# A nanobody against a PIN family toxin component

The surface covered by this nanobody centred on a hydrophobic helix end and the glycine loop after it, flanked by nearby phenylalanines and a serine near the C-terminus. The target was a putative PIN family toxin component of a toxin-antitoxin system from Candidatus Amesbacteria, possibly a single domain of it.

Target: MARVAIDSNVFVSALLFGGKPSACLKLVYEQEIIGITSDPVISETLDVLAKKFKFAIGQLEETRKLIEKNFIKVYPSITLNVSRDPDDNRILETALAGKCEFIITGDTDLLTLKKFKSILILTPSDFLKPLTDTA

Starting nanobody: EVQLVESGGGQVETGGSLRLSCQASGSTSDIEGMAWFRQRPGKEREFVATISFDDDRTTYGSSVKGRFTISRDNAKSTVYLQMNSLKPEDTAVYYCYAKLEDSESWGQGTQVTVSS

Structure prediction before any mutation:
């Protein structure tokens, strides 16, 4: 089973708008792939929902529980400085600690790396292509 | 590219109701979901409601939950915002928003004014 780290922007898009980001989360919920996350990624996700989308405290708690129920939380011990954006480094650290094969993100800065060590960096659409093409 | 046209704005008394519509045109098959935002006088644009096109799941900002309902025509890329129990604080320009995989689109906005 593939091990994937999901970036905060994909969580936010899935929770609010559905689409390909939501399809990626569904694979984790249905245990077809192994979702890997960390406290920094969860915190960034909740911060966006609170500040930009005005989620109430109860909604934030429900979101946290949903993620923690379905994802394996890792605790990275290595601090990276690959990207100038600290949040981008947090998802890279998470994927390394979780021994992930993929990072799923909408962030163009991360996507331009294409690969970090042996970890492929893909959009939700690109991650899903083999699944939708073989249907 | 997707173009969004809002309609249904206007003036209404406190406690009244209005229904906003947003018609999407262009590459509408690429839309993942649609939303309403608003900009109250002197405030930043804020989230109101969203609807996901894959399962019609809805989410609301805390200030409108229970009073506003977002919905869509199942066969079309048209969304509605039913606004009930309107308050003067709901006075704002309401913007339609569409999220696509790689981009987003905004309408030009429609004015809603709630008088005392």
């Amino acid at each position: 089973m593939a091990r994937v780290a999901i970036d905060s922007n994909v969580f936010v898009s899935a929770l609010l708008f559905g689409g390909k980001p939501s399809a990626c989360l569904k694979l984790v919920y249905e245990q077809e792939i192994i979702g890997i996350t960390s406290d920094p990624v969860i915190s960034e996700t909740l911060d966006v929902l609170a500040k930009k989308f005005k989620f109430a405290i109860g909604q934030l708690e429900e979101t946290r529980k949903l993620i923690e129920k379905n994802f394996i939380k890792v605790y990275p011990s290595i601090t990276l400085n690959v990207s100038r954006d600290p949040d981008d480094n947090r998802i890279l650290e998470t994927a390394l600690a979780g021994k992930c094969e993929f990072i799923i993100t909408g962030d163009t800065d991360l996507l331009t790396l294409k690969k970090f060590k042996s970890i492929l960096i893909l959009t939700p659409s690109d991650f899903l292509k083999p699944l939708t093409d073989t249907a | 590219e997707v173009q969004l046209v809002e309609s249904g704005g206007g003036q209404v008394e406190t406690g009244g109701s209005l229904r906003l519509s947003c018609q999407a045109s262009g590459s509408t098959s690429d839309i993942e979901g649609m939303a309403w935002f608003r900009q109250r006088p002197g405030k930043e644009r804020e989230f109101v409601a969203t609807i996901s096109f894959d399962d019609d799941r809805t989410t609301y900002g805390s200030s409108v939950k229970g009073r506003f309902t977002i919905s869509r025509d199942n066969a079309k890329s048209t969304v509605y915002l039913q606004m009930n129990s309107l308050k003067p604080e709901d006075t704002a320009v309401y913007y339609c928003y569409a999220k696509l995989e790689d981009s987003e689109s905004w309408g030009q906005g429609t004015q809603v004014t709630v008088s005392s």

All structures and binding outcomes here were computed, not measured. Numbering runs sequentially along each chain, and target residues are always labelled as such. Each mutant was compared with the parent sequence, the best design up to that point.

## 1. D54S, K99W

The predicted verdict on D54S with K99W was a badly impaired binder. In CDR2, D54 had hydrogen-bonded to the backbone of target G19, while K99 in CDR3 lay against target F17. The mutant had no reliable pose. Tryptophan may have been too bulky there, though the changes were not separated.

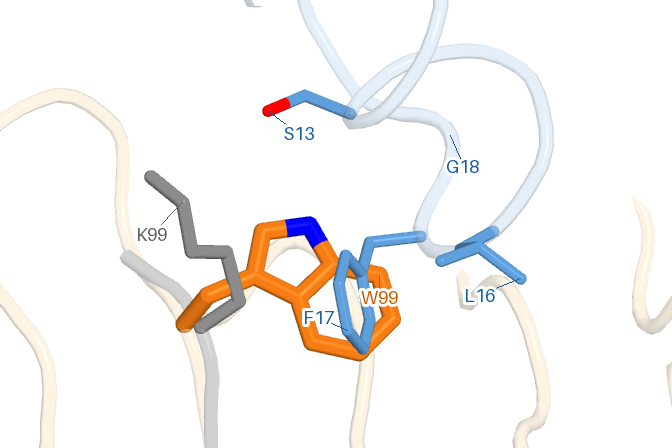
K99W laid onto the parent's pose near target S13 and F17, with the old side chain gray, the new one orange and target residues blue. Here and below, any dashes link polar atoms that lie close in one sampled model; a bond that most other predictions lack is treated as absent in the text.

## 2. G33V, D54H

The computed outcome for G33V with D54H was a large loss. G33 in CDR1 had just grazed target F17, and D54 had rested on target G18. Larger side chains could have crowded this loop, but no dependable model emerged to show it.

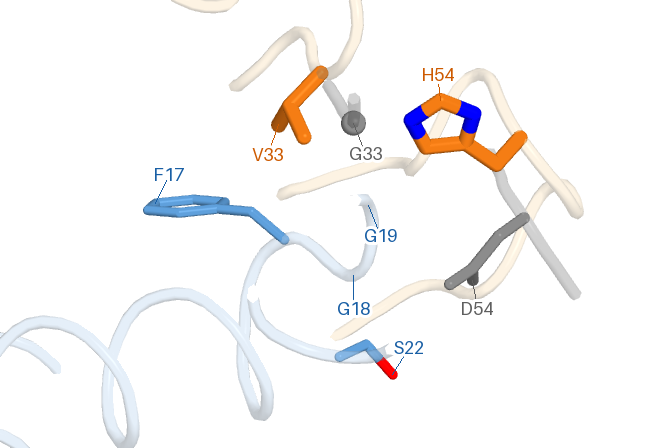
D54H and G33V near target F17, G18 and G19.

## 3. G33A, S52Y, D54T

After G33A, S52Y and D54T, predicted binding was far looser. S52 in CDR2 had brushed target F17 and G18, where a tyrosine would need much more room. The placement became uncertain, leaving the cause open.

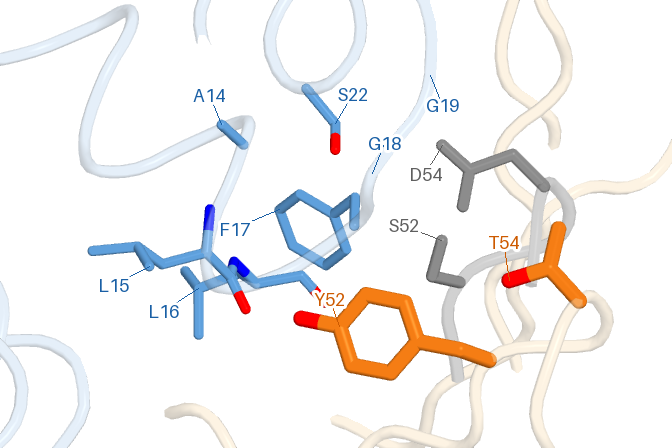
S52Y and D54T beside target F17, G18 and G19.

## 4. T50A, Y97V

T50A with Y97V gave a binder predicted to be about equivalent. In CDR2, alanine gave up the hydrogen bond to the backbone of target L16 and most of its packing. In CDR3, valine fell short of target F17. These contacts seemed dispensable here, and the parent sequence stayed.

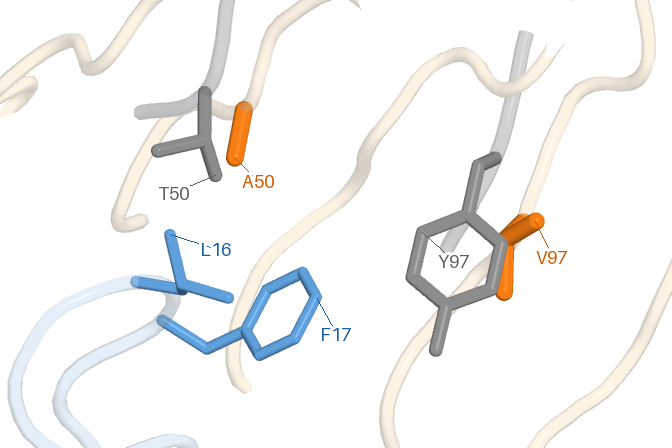
T50A and Y97V near target L16 and F17.

## 5. E32Y, D54A, R57K

The modelled result of E32Y, D54A and R57K was a wash. The nanobody shifted, and Y32 in CDR1 covered target S13, F17 and P21, where glutamate had touched target G19. Positions 54 and 57 lost their hydrogen bonds to the target backbone, perhaps offsetting the new packing. Nothing was carried forward.

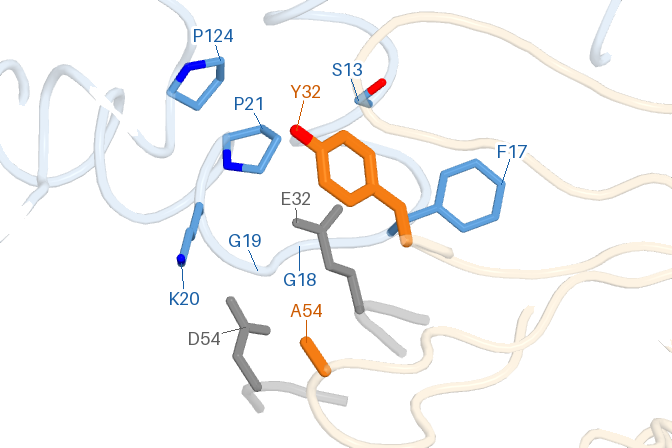
E32Y and D54A along target S13, F17, G19 and P21.

## 6. E32R, K99N

With E32R and K99N, the nanobody was expected to bind much more weakly. The changes reversed the charge beside target G19 and shortened the side chain against target F17. Without a trustworthy pose, neither could be singled out.

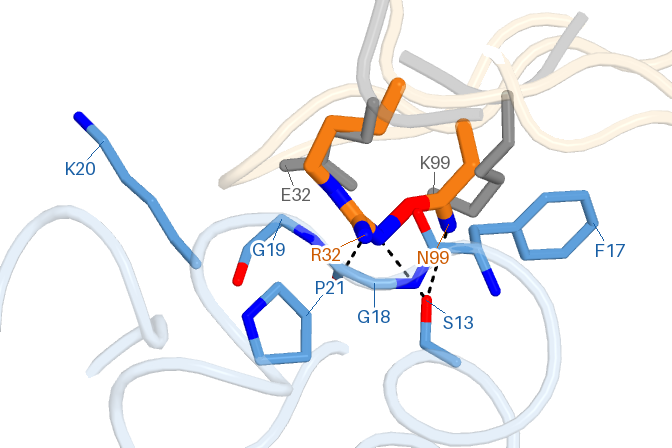
E32R and K99N around target F17 and G19.

## 7. T50S, F53L

The prediction for T50S with F53L was an improved binder. Serine retained the hydroxyl, the hydrogen bond to target L16 and the packing on target L16 and F17. Leucine in CDR2 only skimmed target F17, as phenylalanine had. These contacts did not explain the gain. This mutant became the parent sequence.

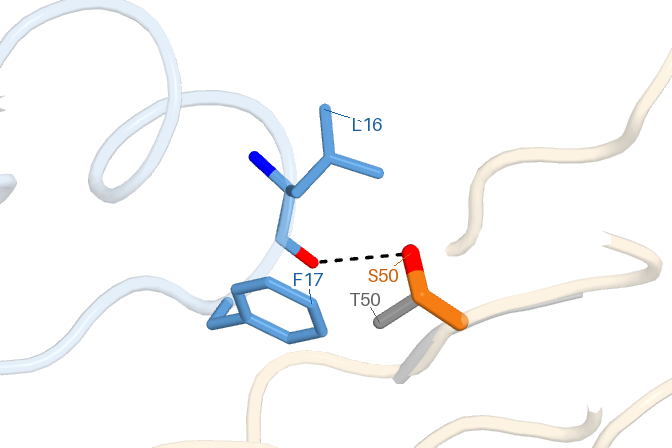
T50S beside target L16 and F17.

## 8. E32Y, S50T, D54S

E32Y, S50T and D54S came out as a heavy predicted loss. Y32 packed on target F17, G19 and P21 but lacked the glutamate's hydrogen bond to the backbone of target K20. S54 made no bond to target G19, and backbone bonds from R57 to target L15 and from S62 to target K54 also went. The added packing apparently could not compensate.

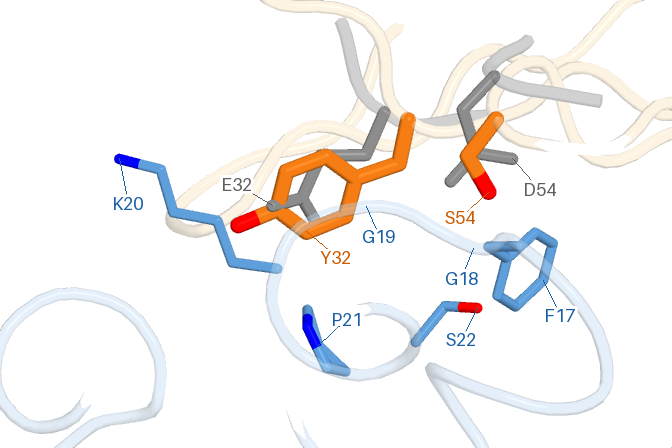
E32Y and D54S along target F17, G19, K20 and P21.

## 9. E32D, G33F, Y97H

After E32D, G33F and Y97H, computed binding fell sharply. Aspartate shortened the reach toward target K20, while positions 33 and 97 both changed beside target F17. Crowding by F33 was plausible, but the model was too uncertain to tell.

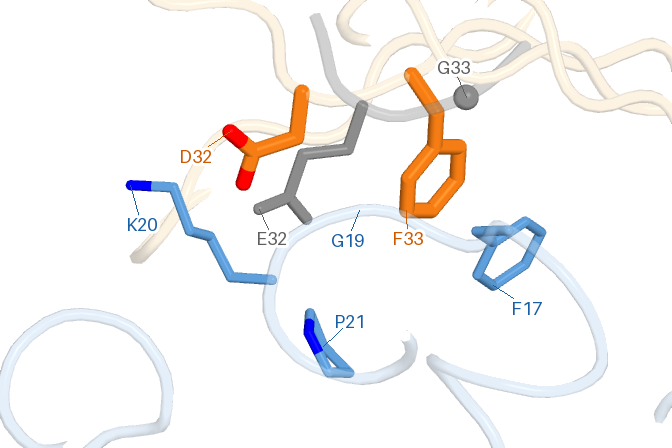
E32D and G33F near target F17, G19 and K20.

## 10. E32Y, D54S, K99D, D102R

The computed verdict on E32Y, D54S, K99D and D102R was a better binder. Y32 packed on target S13 and P21, and S54 hydrogen-bonded to the backbone of target F17 and G19. In CDR3, D99 added a hydrogen bond to target S13, and R102 reached target L111 and T123, where aspartate had made no lasting contact. F37 and Y97 engaged target K52, while S50 lost its bond to target L16.

All four changes were kept. Since E32Y and D54S had also appeared in mutant 8, their value probably depended on the surrounding sequence.

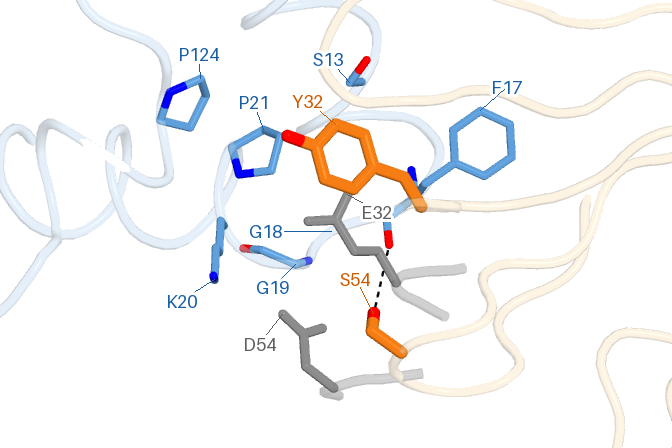
E32Y and D54S against target S13, F17, G19 and P21.

## 11. D56G, S103G

The predicted outcome for D56G with S103G was a gain. Position 56 stayed off the target, but G103 formed a main-chain hydrogen bond with target G106, which serine had not. Glycine may have let CDR3 approach more closely. Both changes entered the parent sequence.

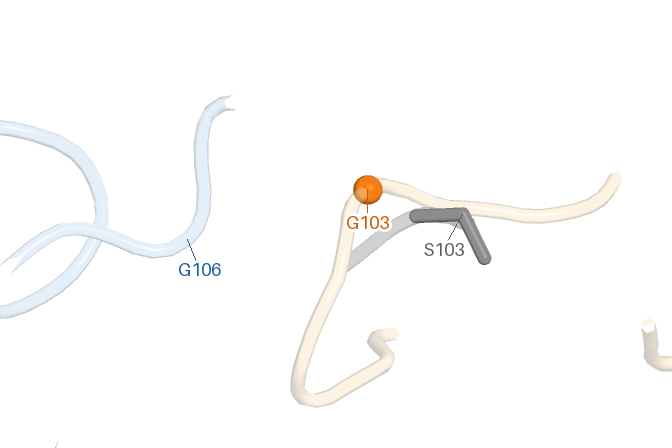
S103G next to target G106.

## 12. G33D, S52T

Following G33D and S52T, modelled binding was much poorer, with no credible pose. S52 had packed on target F17 and hydrogen-bonded to its backbone. An extra methyl there, or a carboxylate replacing G33 near the same residue, may have spoiled the fit.

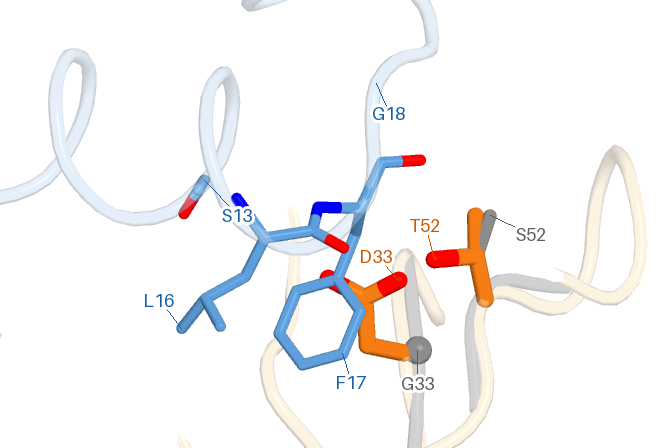
S52T and G33D laid onto the parent's pose near target F17 and G18.

## 13. T28V, S50T, L100A

T28V, S50T and L100A yielded a binder predicted to be stronger. T50 kept the packing on target F17 and added target F53, plausibly through its methyl, while Y97 lost a hydrogen bond to target K52. Positions 28 and 100 had no persistent contact before or after. All three changes were carried forward, with the credit unresolved.

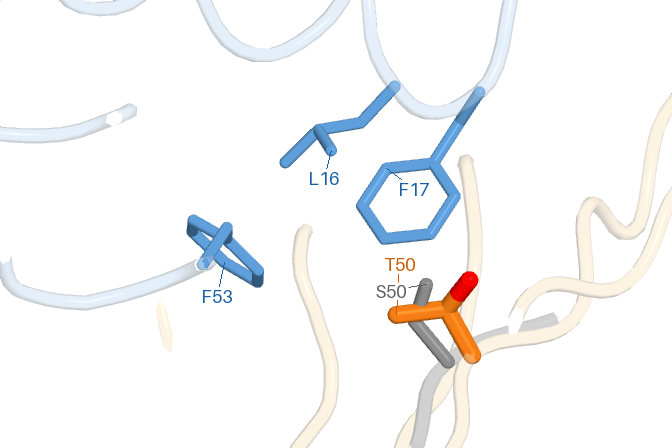
S50T among target L16, F17 and F53.

## 14. Y32E, R57D

For Y32E with R57D, the computed result was a steep loss. Glutamate hydrogen-bonded to the backbone of target K20 and still touched target P21, but left target S13 and F17 uncovered. D57 lost arginine's faint contact with target A14 through G18. The missing ring or the added negative charge could have been responsible.

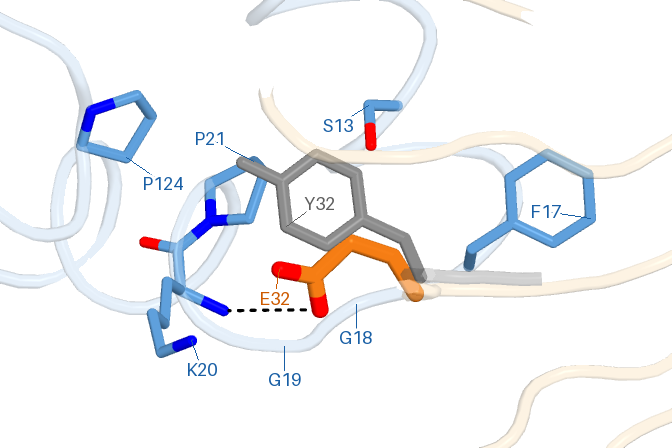
Y32E beside target S13, F17, K20 and P21.

## 15. G103D, E104Q

After G103D and E104Q, the nanobody was predicted to bind more loosely. Neutral glutamine gave up the salt bridge from E104 to target K52, and D103 lost what had become a light touch on target G106. The salt bridge seemed the likelier cause.

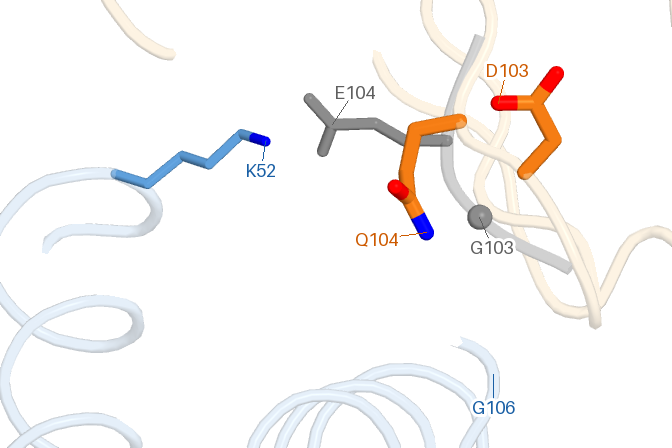
E104Q and G103D near target K52 and G106.

## 16. G33S, S54D, D99E, G103D

The modelled verdict on G33S, S54D, D99E and G103D was a severely weakened binder. The changes replaced two glycines and altered the residues hydrogen-bonded to target S13, F17 and G19. No convincing pose remained to tell their effects apart.

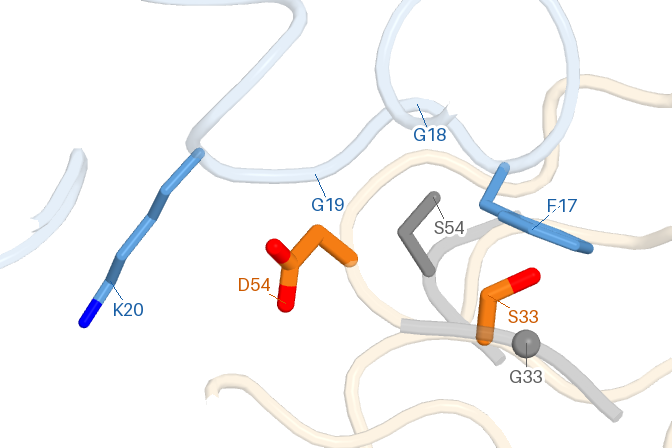
S54D and G33S along target F17, G18 and G19.

## 17. E101Y, E104W

The expected outcome for E101Y with E104W was a major loss. E101 had hydrogen-bonded to target T123 and S125, and E104 had paired with target K52. Aromatic rings were probably poor substitutes for these carboxylates, although the mutant could not be placed reliably.

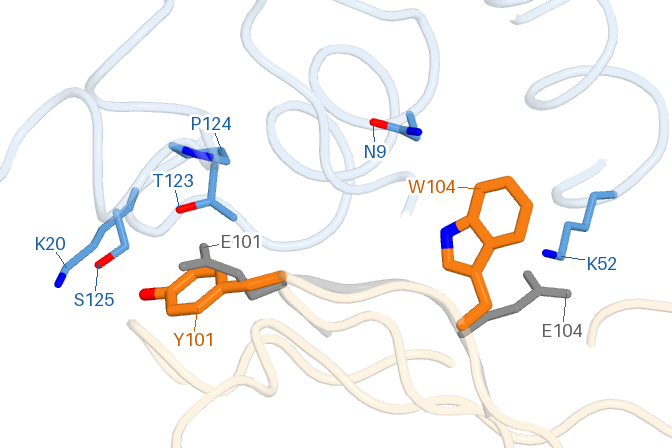
E101Y and E104W near target K52, T123 and S125.

## What this target wanted

Mutant 13 was the best design overall, with a confidently modelled interface and far better predicted binding than the start.

Final nanobody: EVQLVESGGGQVETGGSLRLSCQASGSVSDIYGMAWFRQRPGKEREFVATISLSDGRTTYGSSVKGRFTISRDNAKSTVYLQMNSLKPEDTAVYYCYADAERGESWGQGTQVTVSS

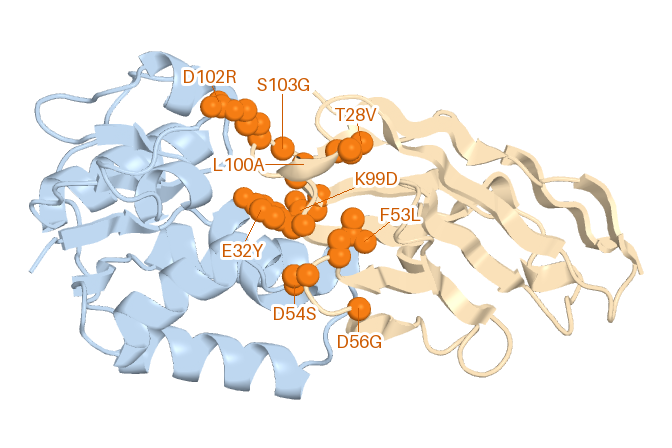
The final complex, with the target pale blue, the nanobody pale orange and side chains differing from the start as orange spheres.

The predictions favored enclosing target F17. That meant an aromatic Y32 spanning target S13, F17 and P21, a small T50, and short hydroxyl side chains at 52 and 54 bonding to the target backbone. F37, F47, Y97 and W106 supplied aromatic packing around target K52 and F53. In CDR3 they favored carboxylates at 99 for target S13, at 101 for target T123 and S125, and at 104 for target K52, with a long R102 reaching target L111 and glycine at 103.

They argued against replacing G33, enlarging S52, putting tryptophan at 99 or exchanging the CDR3 glutamates for rings. Every mutant combined several changes, so these preferences remain inferences about residues acting together.